# Reading a minibinder interface on ATP synthase assembly factor 1

The surface our binder covers runs across helices, strands and loops, mixing hydrophobic patches with charged side chains. It belongs to ATP synthase mitochondrial F1 complex assembly factor 1 from Pelagomonadales, and the sequence shown may be just one domain of that protein.

Target: MLPRGGPRRLGDIVKLPLLKRETKDRIGEIWKGYHENRTNAVGRAVEAHHASMLLERAIPAPTFLFPVHREGGHFMLLSQFQKNHVLFTYLEDFKKNPAFARPRLTLALHDDLAKDKGIVLLRGDIEPMLSKPESDHLITQLFDTYLVASRYFAPTTGPLNFTQSPHTFDHDAYLRAYPRRPM

Starting binder, 65 residues: MSDFEDLNDAALVQLLLRKYNGNKGSWFQQQLEYQEERRRRRRRRRSSLSEEDREALRRYRYFYD

Computed backbone of the complex, before any changes:
């Protein structure tokens, strides 16, 4: 018997019967509004078919790299998918010892309302030293990278190439093309 | 000759994942449990929140915390 202690379900965060009474748009507003003032969390309401495509495209490409730009340079995060979760760890921590690479951003995609409302509720939990704007940008780039075909299938800079032909991955070209966070 | 010295980050990541693949599910589960324990710790601290913070939380009646 496995101990109870797994990740939170949506019903552990929200009073799901109350939320289900609302319209799709109102649910999105409620979810985003709850998270707006939290420095250690982000919330997104995602179209169900976008979340499905993300998770489907993650199966053959479950890992990728994402830069975080700061004054004077950047550092890399490694994204890793398993089921409906995405973990972001410092690439340098992972290279040193994968077992001790603590996540800096953890995403959970909750599909409880996908069938009835056409939305998936995304919760991101942020650890120091990532900021909320940095984490918001990472989530945007994760979806764009996996959903925009020219990025996902890019021959030397896409996540499919990163997994299936890693020796051909062009880090410098990828970094040059990466959309920086708006000021 | 010494091609491992030329491994880019993508190749190195894939190599390391294969090396640790037998513990992948356990590692991922452990990270999720670590994050949940940190969330529980933050929730306990929130019980001593300011009145302004408590009023903000009450406006979102759909949430447990």
């Amino acid at each position: 018997m496995l101990p109870r202690g797994g990740p939170r379900r949506l019903g552990d965060i929200v009073k799901l019967p109350l939320l289900k009474r609302e319209t799709k748009d109102r649910i999105g507003e409620i979810w985003k509004g709850y998270h707006e003032n939290r420095t250690n969390a982000v919330g997104r309401a995602v179209e169900a078919h976008h979340a499905s495509m993300l998770l489907e495209r993650a199966i053959p490409a479950p890992t990728f790299l994402f830069p975080v730009h700061r004054e004077g340079g950047h550092f890399m995060l490694l994204s890793q998918f398993q089921k409906n979760h995405v973990l972001f760890t410092y690439l340098e921590d992972f290279k040193k010892n994968p077992a001790f690479a603590r996540p800096r951003l953890t995403l959970a995609l909750h599909d409880d309302l996908a069938k009835d409302k056409g939305i998936v509720l995304l919760r991101g939990d942020i650890e120091p030293m990532l900021s909320k704007p940095e984490s918001d940008h990472l989530i945007t780039q994760l979806f764009d990278t996996y959903l925009v075909a020219s990025r996902y299938f890019a021959p030397t800079t896409g996540p499919l190439n990163f997994t299936q032909s890693p020796h051909t991955f062009d880090h410098d070209a990828y970094l040059r093309a990466y959309p920086r966070r708006p000021m | 000759m010494s091609d491992f010295e030329d491994l880019n980050d993508a190749a190195l990541v894939q190599l390391l994942l294969r090396k640790y693949n037998g513990n992948k599910g356990s590692w991922f589960q452990q990270q999720l449990e670590y994050q949940e324990e940190r969330r529980r710790r933050r929730r306990r601290r929130r019980s001593s929140l300011s009145e302004e913070d408590r009023e903000a939380l009450r406006r979102y009646r759909y949430f447990y915390d």

The binder's second helix lies against target Phe94, Lys95 and Phe162. Its third crosses the strands bearing target Gln80, His85, Leu87 and Glu127. Its fourth helix and tail meet the target's N-terminal region, from Arg8 to Arg38.

All structures and binding changes here are computed predictions, not measurements. Every mutation is in the binder, and each mutant is built on and compared with the current lead, initially the starting design.

## A10L and R61V

Carrying A10L and R61V, the complex is predicted to be less stable than with the current lead. Binder Ala10 sits against target Phe162, Pro166 and Phe169, while binder Arg61 hydrogen-bonds to target Lys15 through backbone. The mutant has no reliable pose to inspect. Leucine may crowd the alanine's site, but this pair cannot separate the two effects, and neither is kept.

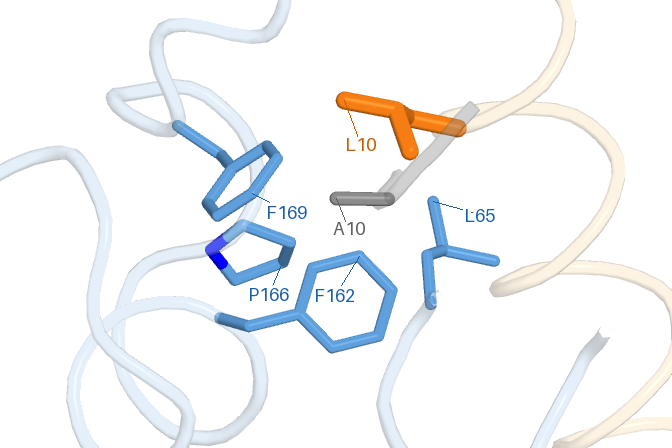
A10L near target Leu65, Phe162, Pro166 and Phe169, with the old side chain gray, the new one orange and target residues blue. Each close-up shows one of several predicted models, with close polar atoms joined by dashes; only those that persist from model to model count as bonds in the text.

## L7F

With L7F, predicted affinity roughly matches the current lead's. Leu7, in the binder's first helix, only grazes target His167, and phenylalanine finds no consistent partner. Extra hydrophobic surface presumably offers little with nothing to bury it against. Leucine stays.

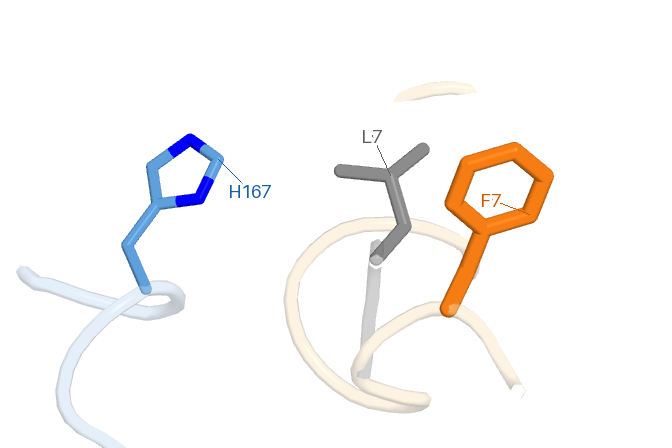
L7F beside target His167.

## R39D

For predicted binding, R39D makes little difference. Arg39, in the binder's third helix, lies against the like-charged target Arg8. Aspartate forms salt bridges with target Arg8 and Arg123, but also approaches target Asp125. Where both charges are present, reversing ours may just exchange one repulsion for another. The mutation is not adopted.

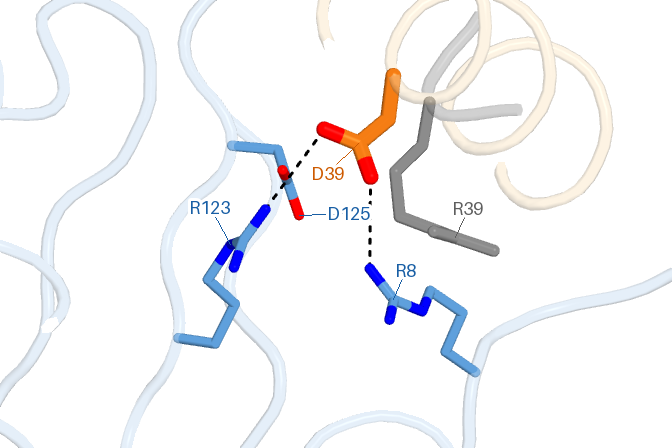
R39D among target Arg8, Arg123 and Asp125.

## K24E

Next to the current lead, the K24E mutant is expected to bind about equally well. Either side chain at this second-helix position merely brushes target Gln82, so its charge probably matters little. Binder Ala11 loses contact with target His167 at no evident cost. The lead is unchanged.

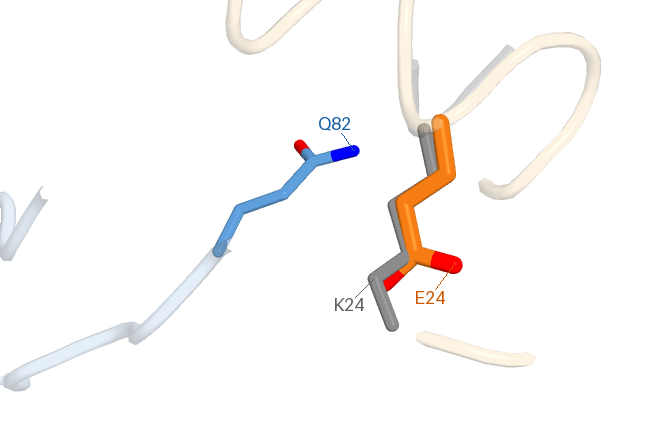
K24E beside target Gln82.

## D65Y

The complex carrying D65Y appears about as stable as the current lead's in the prediction. The binder's terminal Asp65 gives up a salt bridge with target Arg8, and tyrosine makes no lasting contact. Elsewhere, binder Asp53 pairs with target Arg38 and binder Tyr64 packs against target Ile13, which may compensate. Aspartate is retained.

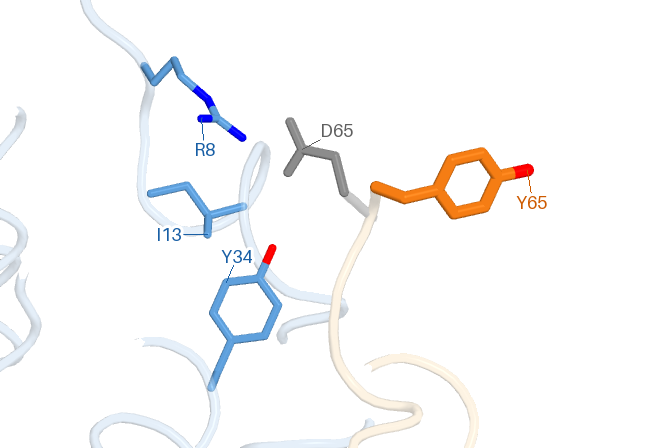
D65Y with target Arg8, Ile13 and Tyr34.

## R39Y

R39Y leaves computed affinity about level with the current lead's. Tyrosine still rests on target Arg8, without the like charge. Binder Glu36 gains contacts with target Pro7 and the Arg8 backbone, while binder Leu32 leaves Pro7. Removing this positive charge seems insufficient by itself, and the lead stands.

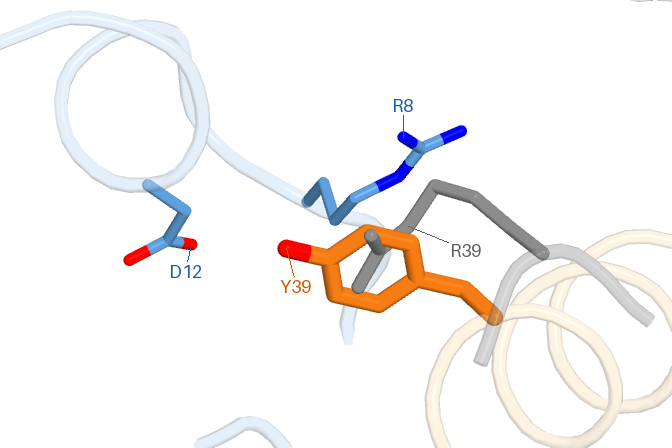
R39Y near target Arg8 and Asp12.

## L16K

For binding to the target, L16K is predicted to be beneficial. Leu16, in the binder's second helix, packs against target Phe94 and Lys95. Lysine keeps the Lys95 contact and adds a hydrogen bond to that residue's backbone. Its long carbon chain can pack while its amino group reaches a carbonyl, which plausibly suits this spot.

The neighbors adjust too: binder Trp27 gains target Phe94, binder Tyr20 gains target Ala99, and binder Leu17 trades target Thr63 for Gln80. This mutant becomes the current lead.

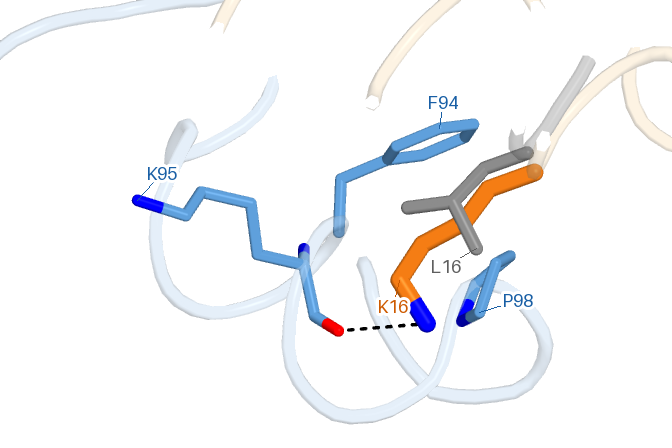
L16K with target Phe94, Lys95 and Pro98.

## F28P

Compared with the current lead, the F28P mutant is predicted to bind far worse. Phe28, in the binder's third helix, spreads over target Gln80, Phe81, Gln82, His85 and Leu87. Proline reaches only Gln82, and binder Trp27 also loses target Leu87. Proline cannot cover a strand surface as an aromatic ring does, and lacking an amide hydrogen, it may disturb the helix too. Phenylalanine stays.

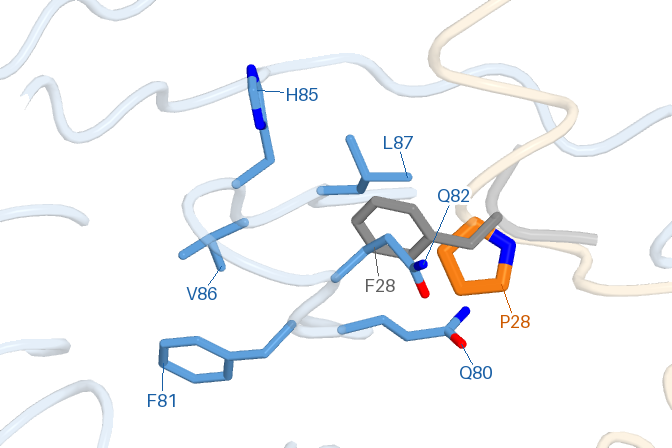
F28P over target Gln80, Phe81, Gln82, His85, Val86 and Leu87.

## Y64F

With Y64F, the modelled complex is more stable than the current lead's. Tyr64, in the binder's tail, lies along target Asp12, Val14 and Lys15, with a backbone hydrogen bond to Ile13. Phenylalanine instead enters the hydrophobic pocket of target Ile13, Val14, Ile30, Trp31 and Tyr34, which binder Phe63 occupies in the starting design.

The tail has slipped by one residue: Phe63 now takes over binder Tyr62's backbone pairing with target Lys15 and packs against target Leu18. Losing the hydroxyl likely makes ring 64 easier to bury. Y64F joins L16K in the lead.

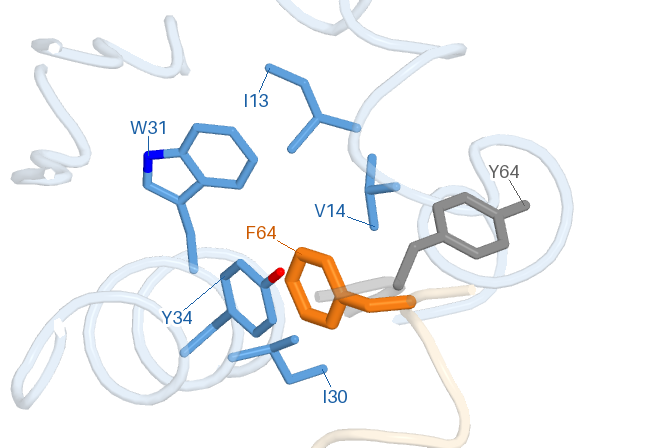
Y64F with target Ile13, Val14, Ile30, Trp31 and Tyr34, the old binder laid onto the new pose.

## E36D and F63K

With E36D and F63K together, predicted affinity falls far below the current lead's, and the pose shifts. Binder Glu36 rests on target Pro7, whereas the shorter aspartate hardly reaches target Gly6. Binder Phe63 pairs with the target Lys15 backbone and packs against Leu18, Leu19, Glu22 and Ile30; lysine ends up at target His74 instead. Losing the aromatic contact is a plausible cause, though neither mutation is tested alone. Both are dropped.

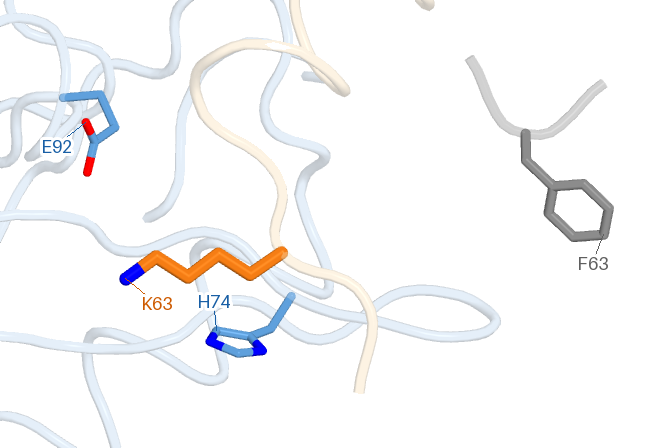
F63K with target His74 and Glu92, the old binder laid onto the new pose.

## R38N

R38N is predicted to harm binding. Arg38, in the binder's third helix, forms a salt bridge with target Glu127. Asparagine, shorter and neutral, scarcely meets that glutamate. Binder Gln35 gains contact with it, but apparently cannot replace the charge pair. Arginine remains.

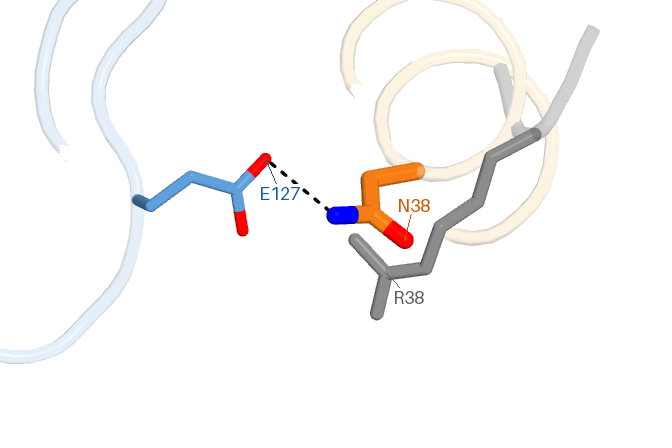
R38N facing target Glu127, the old binder laid onto the new pose.

## L32S

Against the current lead, the L32S mutant is expected to bind much worse. Leu32, one turn beyond Phe28 on the binder, spans target Pro7 and His85. Serine holds neither, and binder Gln31 loses a hydrogen bond to target Arg102. A small polar group probably leaves a gap between the target's loop and strand, so leucine stays.

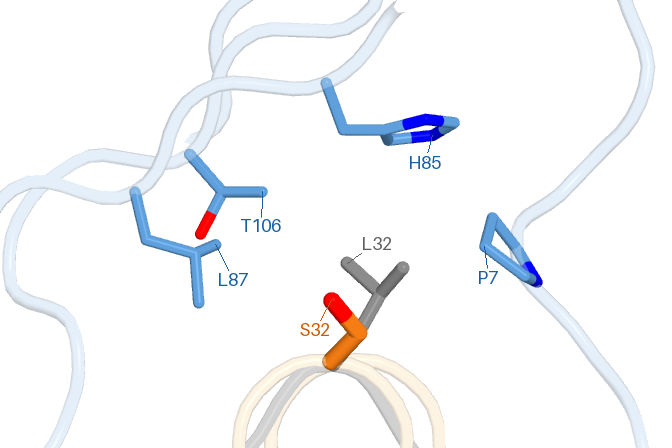
L32S with target Pro7, His85, Leu87 and Thr106.

## A10V

Carrying A10V, the complex is computed to be far less stable than the current lead's. Again no dependable pose emerges, this time from a lone mutation. Binder Ala10 fits against target Phe162, Pro166 and Phe169 with just a methyl group. The likely reading, consistent with the earlier mutant containing A10L, is that larger side chains do not fit. Alanine is kept.

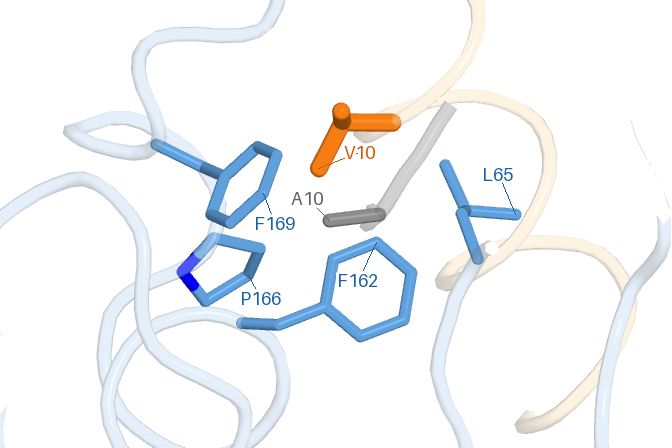
A10V near target Leu65, Phe162, Pro166 and Phe169.

## L32T and Y60V

L32T with Y60V gives much lower predicted affinity than the current lead. Binder Thr32 keeps target Pro7 but loses His85. Tyr60, in the binder's fourth helix, covers target Ile30, Gly33 and Tyr34, while valine reaches only Tyr34. Both sites lose packing, so we cannot apportion the effect. Neither mutation goes forward.

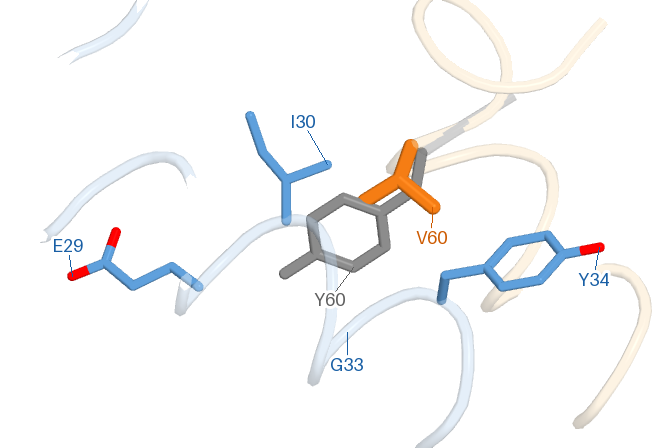
Y60V with target Glu29, Ile30, Gly33 and Tyr34.

## Y60I

For predicted binding, Y60I is very harmful. Isoleucine touches the same target residues as tyrosine, Ile30, Gly33 and Tyr34, so the contacts alone do not explain the drop. Perhaps a flat ring fits the shallow surface over a helical glycine better than a branched chain does. The lead is unchanged.

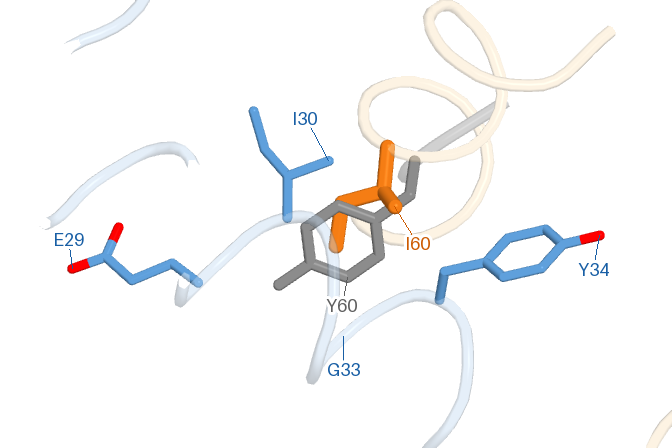
Y60I with target Glu29, Ile30, Gly33 and Tyr34.

## Y60L

Beside the current lead, the Y60L mutant is predicted to bind far worse. Leucine retains target Gly33 and Tyr34 but loses Ile30. Since leucine is generally comfortable in helices, the trouble with aliphatic residues here seems more likely to be their shape against the target than their helix preference. Tyrosine stays.

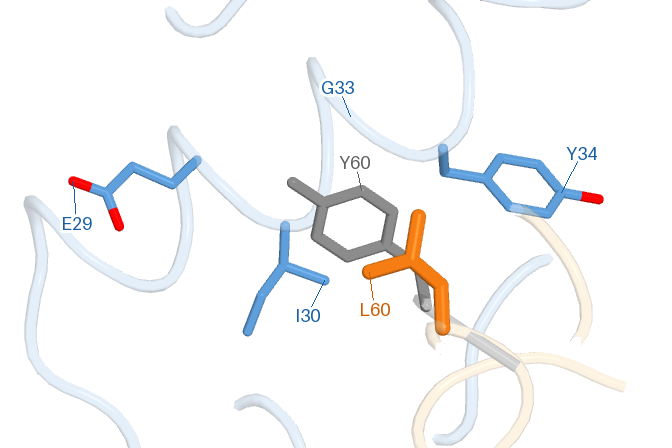
Y60L with target Glu29, Ile30, Gly33 and Tyr34.

## R39V and D65H

Carrying R39V and D65H, the complex is predicted to be more stable than the current lead's. Binder Val39 packs against target Asp125 and sheds arginine's repulsion with target Arg8, although binder Arg43 now approaches that charge.

In the lead's shifted tail, Asp65 only skims target Lys15. Histidine lies along target Asp12 through Lys15 and hydrogen-bonds to the backbone of Gly11, Ile13 and Val14. These contacts may fasten the tail, but neither mutation is isolated, so the credit belongs to the pair. Both enter the lead.

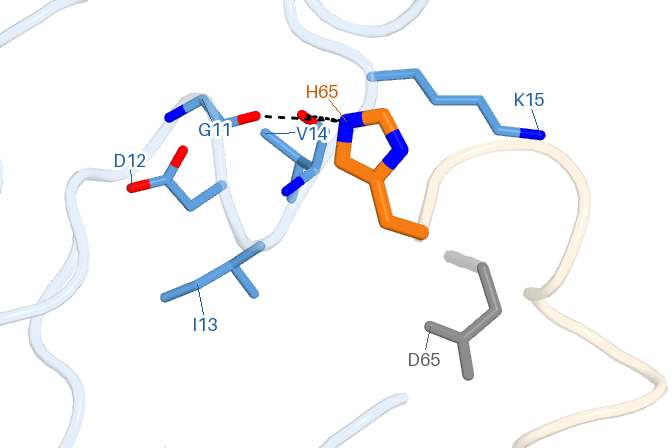
D65H along target Gly11, Asp12, Ile13, Val14 and Lys15.

## L57N

With L57N, computed affinity rises above the current lead's. Leu57, in the binder's fourth helix, packs against target Tyr34. Asparagine exchanges this for a hydrogen bond to target Arg38, and binder Arg61 gains a backbone hydrogen bond with target Lys15. An amide oxygen can accept a bond from arginine, which probably suits this polar edge of the patch. The mutation is kept.

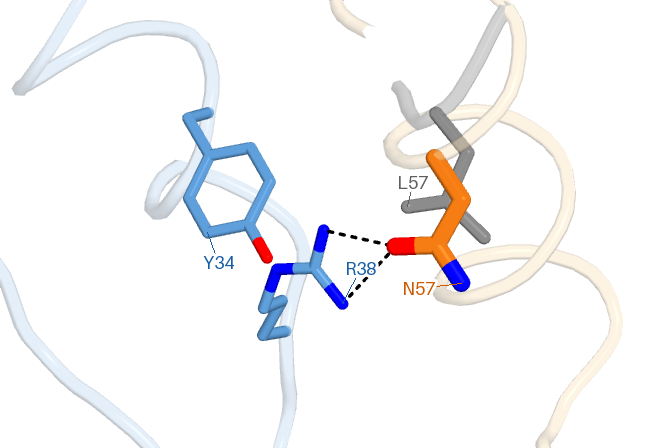
L57N with target Tyr34 and Arg38.

## The resulting design

The best design overall carries L16K, R39V, L57N, Y64F and D65H. Its modelled interface is confident, and it is predicted to bind far better than the starting design.

Final binder: MSDFEDLNDAALVQLKLRKYNGNKGSWFQQQLEYQEERVRRRRRRRSSLSEEDREANRRYRYFFH

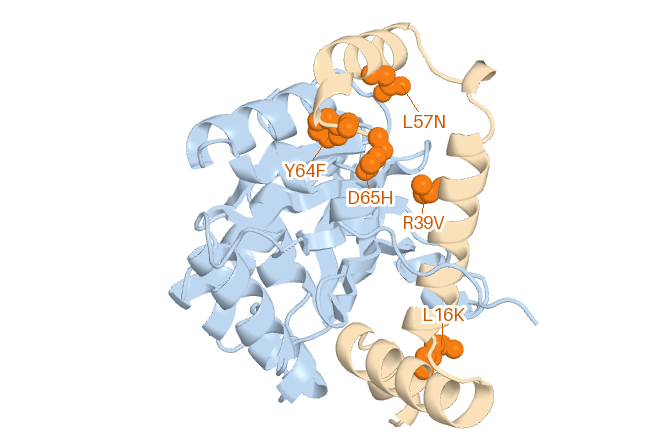
The whole final complex, target pale blue and binder pale orange, with side chains that differ from the start as orange spheres.

## What the predictions favor

The predictions favor hydrophobic side chains matched closely to each patch. Binder position 10 wants alanine against target Phe162, Pro166 and Phe169. Position 28 wants phenylalanine across the strands, and position 32 wants leucine spanning target Pro7 and His85. Tyrosine at binder 60 suits target Ile30, Gly33 and Tyr34, and phenylalanine at binder 64 fills the pocket beside target Trp31. Binder Phe63 also looks worth keeping, though it is only replaced within a pair.

Around these anchors, polar groups with definite partners are favored: binder Lys16 at the target Lys95 backbone, binder Arg38 at target Glu127, and binder Asn57 at target Arg38. Binder Val39 and His65 are supported as a combination, while the substitutions tried at binder 7 and 24 matter little.

In the binder, avoid enlarging position 10, putting proline at 28, making 32 small and polar, removing the charge at 38, or replacing the ring at 60 with an aliphatic chain.